Client: A site that mixes methionines and aromatic rings with lysines and arginines asks a binder to cover oily surface while accommodating positive charge. This one belongs to a TfoX/Sxy family protein from a Deltaproteobacteria bacterium.

The target sequence is: MEKPTEAIVRLFHSLIPGDPAVERRSMFGMPCAFVNGQMFLGTFEDSLVLRVGPTRAAALHGEAGLAVFSPPRGGAWKEYLQVSPTLLGDNSRLPGLVDEALTFTAAAPPKKKAAPRRAPKQAPKT

The starting binder is a nanobody: QVQLVESGGGLVQTGDSLRLSCAASGRTDTIDAIGWFRQAPGKERELVAAIFIAIGATYYADFAKGRFTISRDNAKNMLYLRMSSLKPEDTAVYYCAADGEDSEYSDDDDPGYWGQGTQVTVSS

Predicted starting complex, target first:
Amino acid sequence: MEKPTEAIVRLFHSLIPGDPAVERRSMFGMPCAFVNGQMFLGTFEDSLVLRVGPTRAAALHGEAGLAVFSPPRGGAWKEYLQVSPTLLGDNSRLPGLVDEALTFTAAAPPKKKAAPRRAPKQAPKT
Amino acid sequence: QVQLVESGGGLVQTGDSLRLSCAASGRTDTIDAIGWFRQAPGKERELVAAIFIAIGATYYADFAKGRFTISRDNAKNMLYLRMSSLKPEDTAVYYCAADGEDSEYSDDDDPGYWGQGTQVTVSS
């Protein structure tokens, strides 16, 4: 697995909406953002991933730097848009796409129960 | 909280196959990523394979491609790693690990939940 670059990580953090319902998480070192227990903005290797819904993902598929997210060895996630590294340097569209992803994902039914925040990290050491 | 318990390690010979299991319990519905790490003596811990549940992606390290298969049984809360064509360099402690919603975000790369590990030893 390629780690996300420092550039994409900085861009990811700059794109996080100020909405207090947004939760930042990490998936094995890949930063991501959740609302209602579901990811709306994330990183995968050197790409951004946005949950905009199947109609918008299909409509945007094939525009420069944009495609429906098709993870390796996974099925296509038709609700998700992948943003390639070529768009990440000139990213004036991204705040609008992120707001759209937040809106879409926030309107979806909650996937899991709300829970109190506890974060004990216990990494085994040798 | 999530608890992870590995099993299935052991001593095998070069060319053998072995299946590791990881039983997840507790708030398993909060898991966003689950996978296998390994640590050989004197080496850094490294990701072997993962299922990124939140995005539906499966990952394999280069050394695992074509030899290892990660799979998940959601109904049983089980994660598996089937390892085939094992080599002496696969000798390590193998750890099940997970990240989920009750892990605090930080800049370090370490998952929030770990099993105790299971030893795999591959002899010549």
């Amino acid at each position: 697995m390629e780690k996300p670059t420092e550039a994409i990580v900085r861009l990811f953090h700059s794109l996080i909406p100020g909405d207090p319902a947004v939760e930042r998480r990490s998936m094995f070192g890949m930063p991501c953002a959740f609302v209602n227990g579901q990811m709306f903005l994330g990183t995968f290797e050197d790409s951004l991933v946005l949950r905009v819904g199947p109609t918008r993902a299909a409509a945007l598929h094939g525009e420069a730097g944009l495609a429906v997210f098709s993870p390796p060895r996974g099925g296509a996630w038709k609700e998700y848009l992948q943003v390639s590294p070529t768009l990440l340097g000139d990213n004036s569209r991204l705040p609008g796409l992120v707001d759209e992803a937040l809106t879409f994902t926030a309107a979806a039914p909650p996937k899991k129960k709300a829970a109190p925040r506890r974060a004990p990290k216990q990494a085994p050491k040798t | 909280q999530v608890q992870l318990v590995e099993s299935g390690g052991g001593l095998v010979q070069t060319g053998d196959s072995l299946r590791l299991s990881c039983a997840a319990s507790g708030r398993t519905d909060t898991i966003d990523a689950i996978g296998w790490f390994r640590q050989a003596p004197g080496k850094e811990r490294e990701l072997v394979a993962a299922i990124f549940i939140a995005i539906g992606a499966t990952y394999y390290a280069d050394f695992a491609k074509g030899r290892f298969t990660i799979s998940r049984d959601n109904a049983k809360n089980m994660l598996y790693l089937r390892m085939s064509s094992l080599k002496p360099e696969d000798t390590a402690v193998y750890y099940c690990a997970a990240d989920g919603e009750d892990s605090e975000y930080s800049d370090d790369d370490d998952p929030g939940y770990w099993g105790q590990g299971t030893q795999v030893t591959v002899s010549s």

How do they meet?

Consultant: All structures and outcomes here are computed predictions, not measurements. Numbering runs sequentially along each chain. The target's Phe28 lies against binder residues Ala33, Phe37, Leu47, Ala50, Phe52, Asp99 and Pro111. The binder's Asp32, Glu101 and Asp109 form salt bridges, and its Tyr105 hydrogen-bonds to target His13. Each design is made from, and compared with, the best so far, called the parent.

Client: Does D102L weaken or strengthen binding to the target?

Consultant: It weakens predicted binding, so the parent stays. Neither side chain at this CDR3 position holds a steady target contact, but binder Tyr105 loses its hydrogen bond and packing with target His13. A hydrophobic residue here may unsettle the loop.

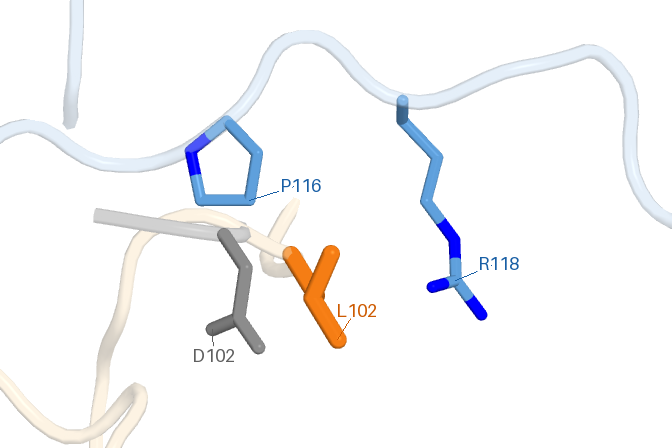
D102L is shown with target Pro116 and Arg118, with the old side chain gray, the new one orange and target residues blue. In every panel, a dashed line is a polar contact in that particular model; only those that persist from model to model count as bonds in the text.

Client: What does F52I do to binding?

Consultant: It is predicted to weaken binding and is dropped. Phe52 in CDR2 rests against target Met1, Met27, Phe28 and Met30, whereas the isoleucine design has no reliable bound arrangement. A smaller, branched side chain probably fits that patch less well.

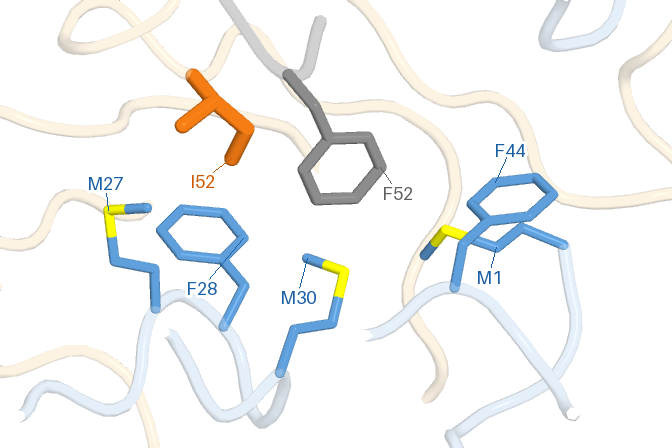
F52I is shown with target Met1, Met27, Phe28, Met30 and Phe44.

Client: What's the verdict on G35N with Y113P?

Consultant: Very unfavourable, with much weaker predicted binding, so neither stays. Gly35 in CDR1 grazes target Phe28, while Tyr113 in CDR3 has no lasting contact. The mutant cannot be placed with confidence. Asparagine might crowd the target's ring, or proline distort the binder's backbone; this design cannot separate the two.

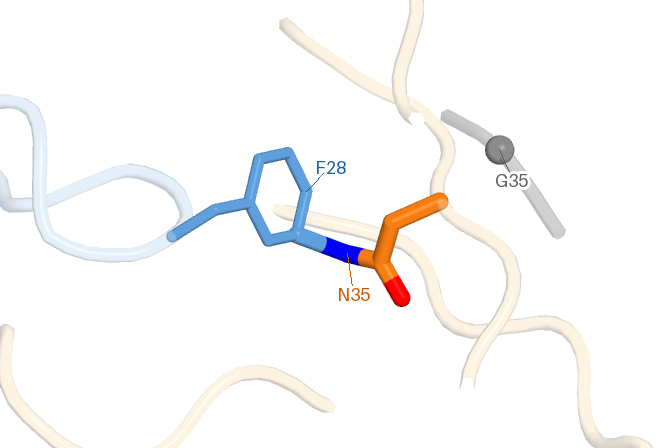
G35N is shown beside target Phe28.

Client: Do E101W and Y105L weaken or strengthen binding?

Consultant: They weaken it in the prediction and are discarded. In CDR3, Glu101's salt bridge to target Arg25 gives way to a backbone hydrogen bond, with the tryptophan lying against target Gly37 and Lys113. Leucine keeps none of Tyr105's contacts with target His13, Arg24, Arg25 and Ser26. Either loss could matter.

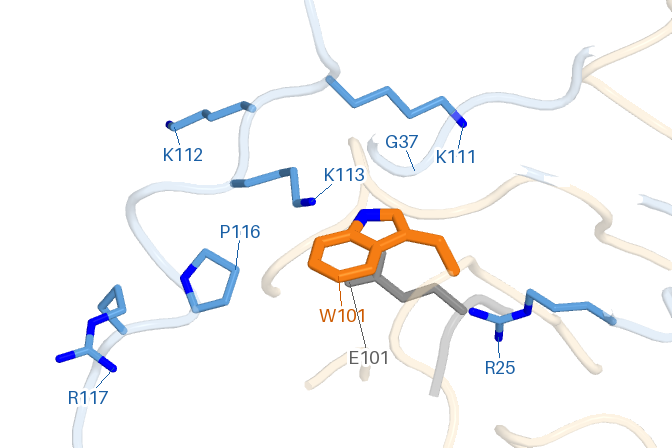
E101W is shown with target residues including Arg25, Gly37 and Lys113.

Client: What do F52V and S106D do to binding?

Consultant: They weaken modelled binding, so the parent stands. Valine replaces the binder ring that meets the target's methionines and Phe28, and no dependable pose emerges. Ser106 in CDR3 has no firm contact to lose, so I suspect the valine, though it isn't isolated here.

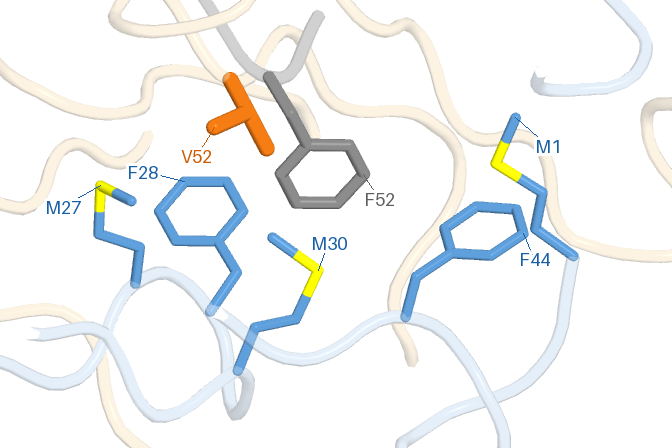
F52V is shown with target Met1, Met27, Phe28, Met30 and Phe44.

Client: What's the verdict on D102Q?

Consultant: Neutral. Predicted binding is about the same, and the parent stays. Glutamine brushes target Arg117 and Arg118, and binder Ile31 gains a backbone hydrogen bond to target Lys112, without evident benefit. This position seems to tolerate a polar replacement better than leucine.

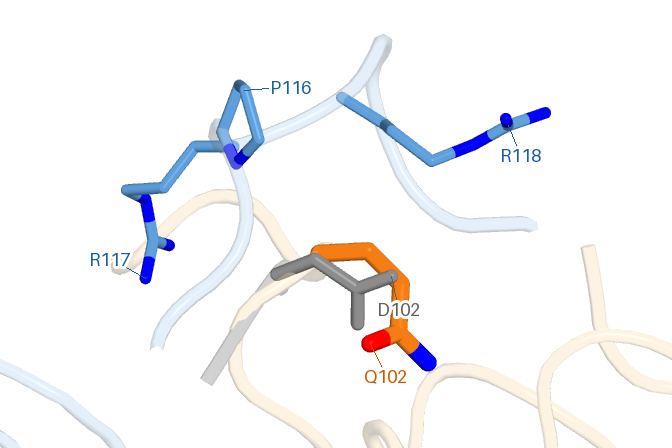
D102Q is shown with target Pro116, Arg117 and Arg118.

Client: Do D29H and S103T weaken or strengthen binding?

Consultant: They strengthen predicted binding, and this design becomes the parent. Histidine in CDR1 skims target Lys112 and Lys113 just as aspartate does, and position 103 in CDR3 has no stable contact either way. The contacts don't explain the gain.

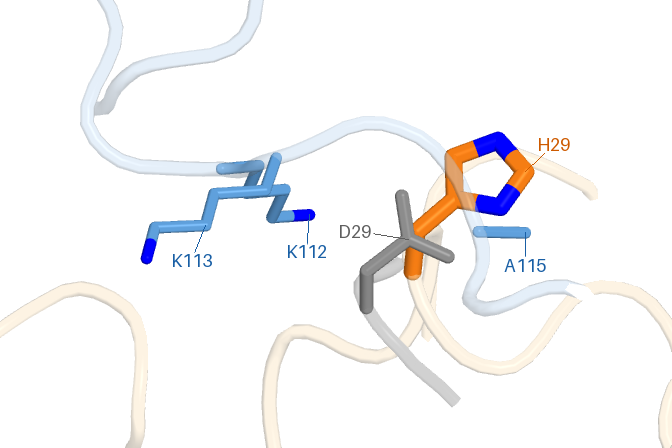
D29H is shown with target Lys112, Lys113 and Ala115.

Client: What do F52W and Y59F do to binding?

Consultant: They are expected to weaken it, and both CDR2 mutations are dropped. Tryptophan hydrogen-bonds to target Met27's backbone but gives up Met1 and Phe28, and binder Leu47 also loses Phe28. Phe59 still touches target Met1 but lacks the hydroxyl that bonds to its backbone, although binder Tyr60 gains a backbone bond there. Poorer enclosure of Phe28 may outweigh the new bonds.

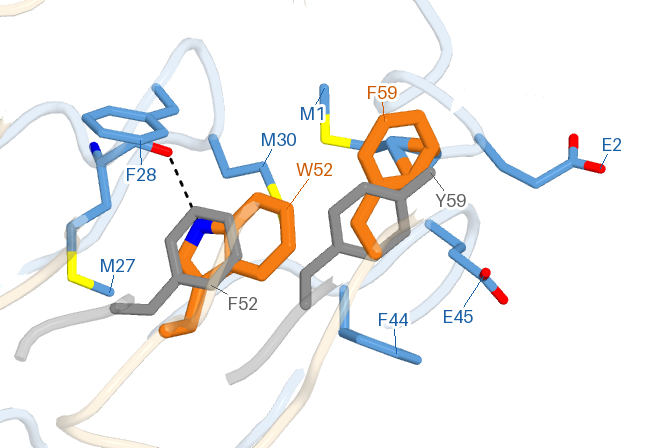
F52W and Y59F are shown with target residues including Met1, Met27, Phe28 and Met30.

Client: What's the verdict on D32Y with D99T?

Consultant: Unfavourable, with weaker computed binding; neither is kept. Tyrosine in CDR1 retains contact with target Met27 and Phe34 but cannot form Asp32's salt bridge to Arg25. Threonine in CDR3 loses Asp99's hydrogen bond to the backbone of target Phe28. New contacts elsewhere apparently don't compensate.

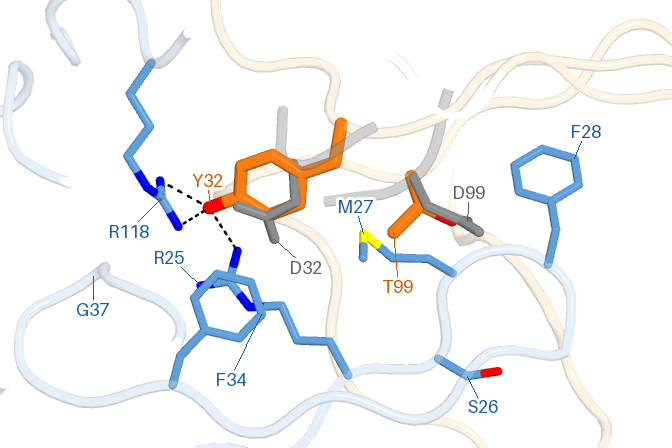
D32Y and D99T are shown with target residues including Arg25, Ser26, Met27, Phe28 and Phe34.

Client: Does G100A weaken or strengthen binding?

Consultant: It weakens predicted binding, leaving the parent in place. Gly100 in CDR3 grazes target Arg25, while alanine makes no lasting contact. Binder Glu101 gains a salt bridge to Arg25, and binder Phe52 loses target Met1. These changes offer no clear explanation.

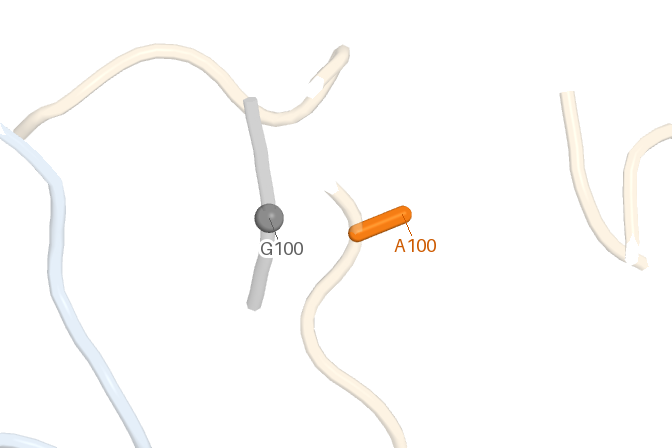
G100A is shown, with no target residue near enough to draw.

Client: What do I55A, G100A and D110E do together?

Consultant: They strengthen predicted binding, and all three enter the new parent. Ile55 in CDR2 touches target Met39 and Phe69; alanine meets Met39 and Trp77 and makes a backbone hydrogen bond to Tyr80. The binder shifts, bringing its Phe52 and Ala57 against Trp77 and bonding its Ala54 backbone to Met39's, while Phe52 leaves Met1. Neither CDR3 replacement holds a target contact. A smaller residue 55 may let CDR2 settle closer, but no design isolates it.

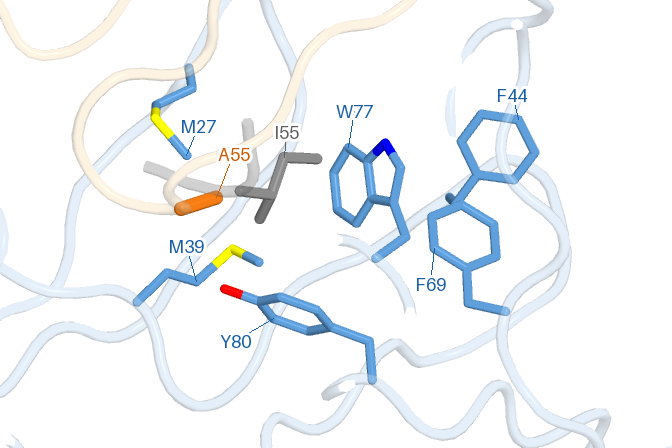
I55A is shown with target residues including Met39, Phe69, Trp77 and Tyr80.

Client: What's the verdict on G35N alone?

Consultant: Strongly unfavourable, with far weaker predicted binding, so glycine stays. Its light contact with target Phe28 again gives way to an uncertain pose. Asparagine does this without the proline, probably because there is little room beside that ring.

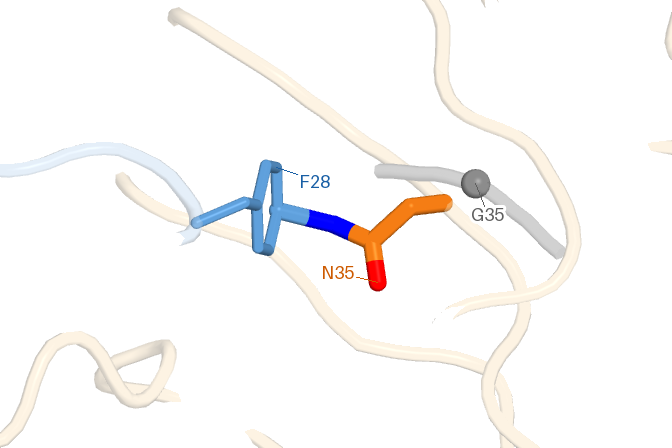
G35N is shown with target Phe28.

Client: Does F52Y weaken or strengthen binding?

Consultant: It weakens modelled binding and is set aside. Both rings touch target Met27, Phe28, Met30 and Trp77, so the contacts give no reason. Placing a hydroxyl in such oily surroundings may carry a desolvation cost.

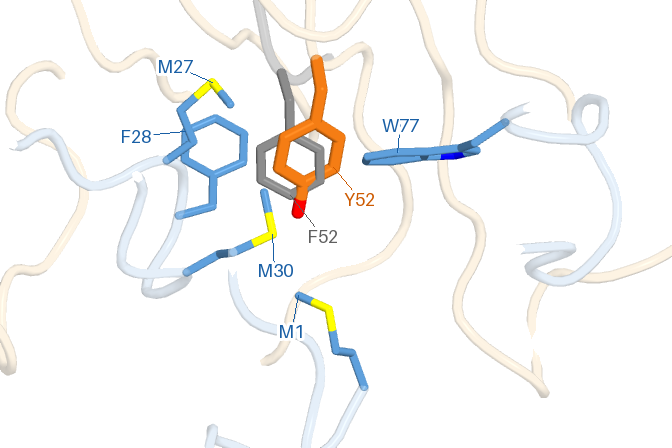
F52Y is shown with target Met1, Met27, Phe28, Met30 and Trp77.

Client: What does A57S do to binding?

Consultant: It is predicted to weaken it, so alanine remains. Either CDR2 residue lies against target Trp77, but binder Ala55 loses target Met39, despite added contacts outside this loop. The more polar serine may suit the tryptophan's surface less well.

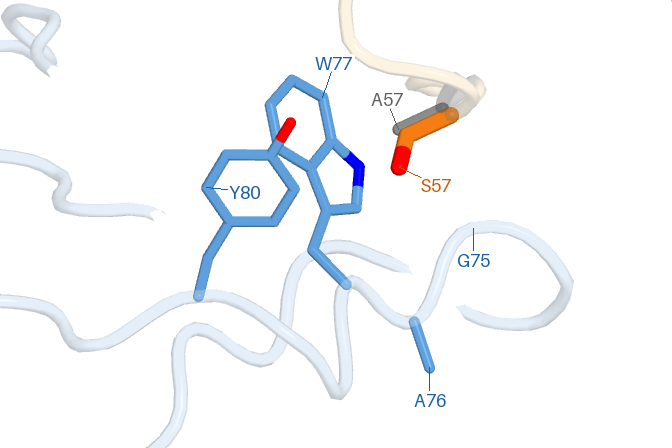
A57S is shown with target Gly75, Ala76, Trp77 and Tyr80.

Client: What's the verdict on F52L?

Consultant: Very unfavourable: computed binding is much weaker, and the parent stays. Leucine keeps target Met30 but loses Met27, Phe28 and Trp77. Hydrophobicity alone seems insufficient without the reach of a flat ring.

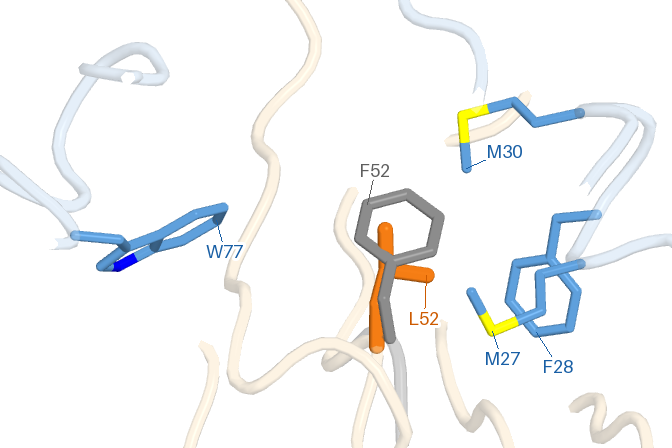
F52L is shown with target Met27, Phe28, Met30 and Trp77.

Client: Does D109G weaken or strengthen binding?

Consultant: It strengthens predicted binding and joins the parent. Asp109 in CDR3 forms a salt bridge with target Lys3, whereas glycine only brushes target Phe28 and Gly29. That exchange doesn't explain the gain. Perhaps the bridge is worth little and glycine lets the loop relax.

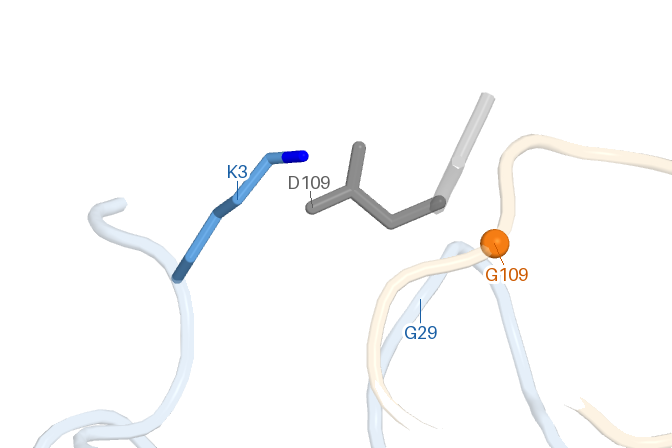
D109G is shown with target Lys3 and Gly29.

Client: What do I31L, G35S and D107E do to binding?

Consultant: They weaken it in the prediction, and none is kept. In CDR1, residue 31 loses a faint contact with target Lys112, and Ser35 presses on target Phe28. The binder shifts, and its Phe37, Leu47 and Ala50 all lose that ring. In CDR3, Asp107 touches target Val9 and hydrogen-bonds to His13, but the longer glutamate merely grazes Lys3. Crowding by serine would fit the asparagine result, though the blame may be shared.

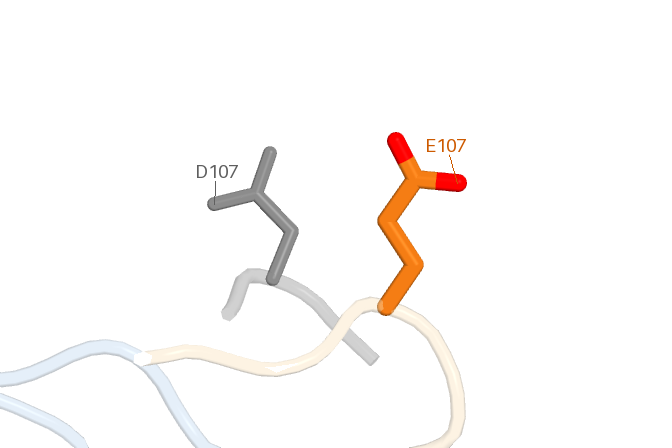
D107E is shown with the old binder laid onto the new pose and no target residue near enough to draw.

Client: Which design is best overall?

Consultant: The one carrying D29H, I55A, G100A, S103T, D109G and D110E. Its predicted binding is far better than the starting nanobody's, and its interface is confidently modelled.

Its sequence is: QVQLVESGGGLVQTGDSLRLSCAASGRTHTIDAIGWFRQAPGKERELVAAIFIAAGATYYADFAKGRFTISRDNAKNMLYLRMSSLKPEDTAVYYCAADAEDTEYSDDGEPGYWGQGTQVTVSS

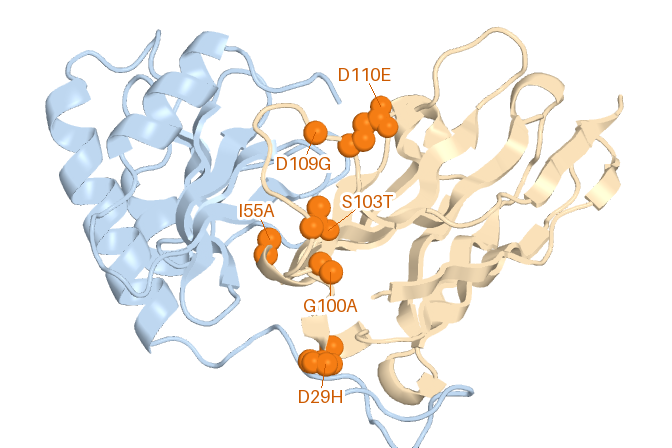
The final complex is shown with the target pale blue, the binder pale orange and side chains that differ from the start as orange spheres.

Client: So what does this target want from a binder?

Consultant: The predictions favor a snug, largely hydrophobic pocket for target Phe28, lined by binder Ala33, Phe37, Leu47, Ala50, Phe52 and Pro111, with Gly35 apparently leaving room. Position 52 does best as phenylalanine; every design with an aliphatic residue or another ring there fares worse. Alanines at binder positions 54, 55 and 57 appear to suit the surface around target Met39, Trp77 and Tyr80.

Around that core, they favor keeping binder Asp32 for target Arg25 and Lys112, Asp99 for the backbone of Phe28, Glu101 for Lys112, and Tyr105 and Asp107 for His13, although that evidence comes from combined mutations. Not every salt bridge needs preserving, since binder position 109 does better as glycine. They argue against adding a side chain at 35, a hydroxyl at 52 or 57, or leucine at 102.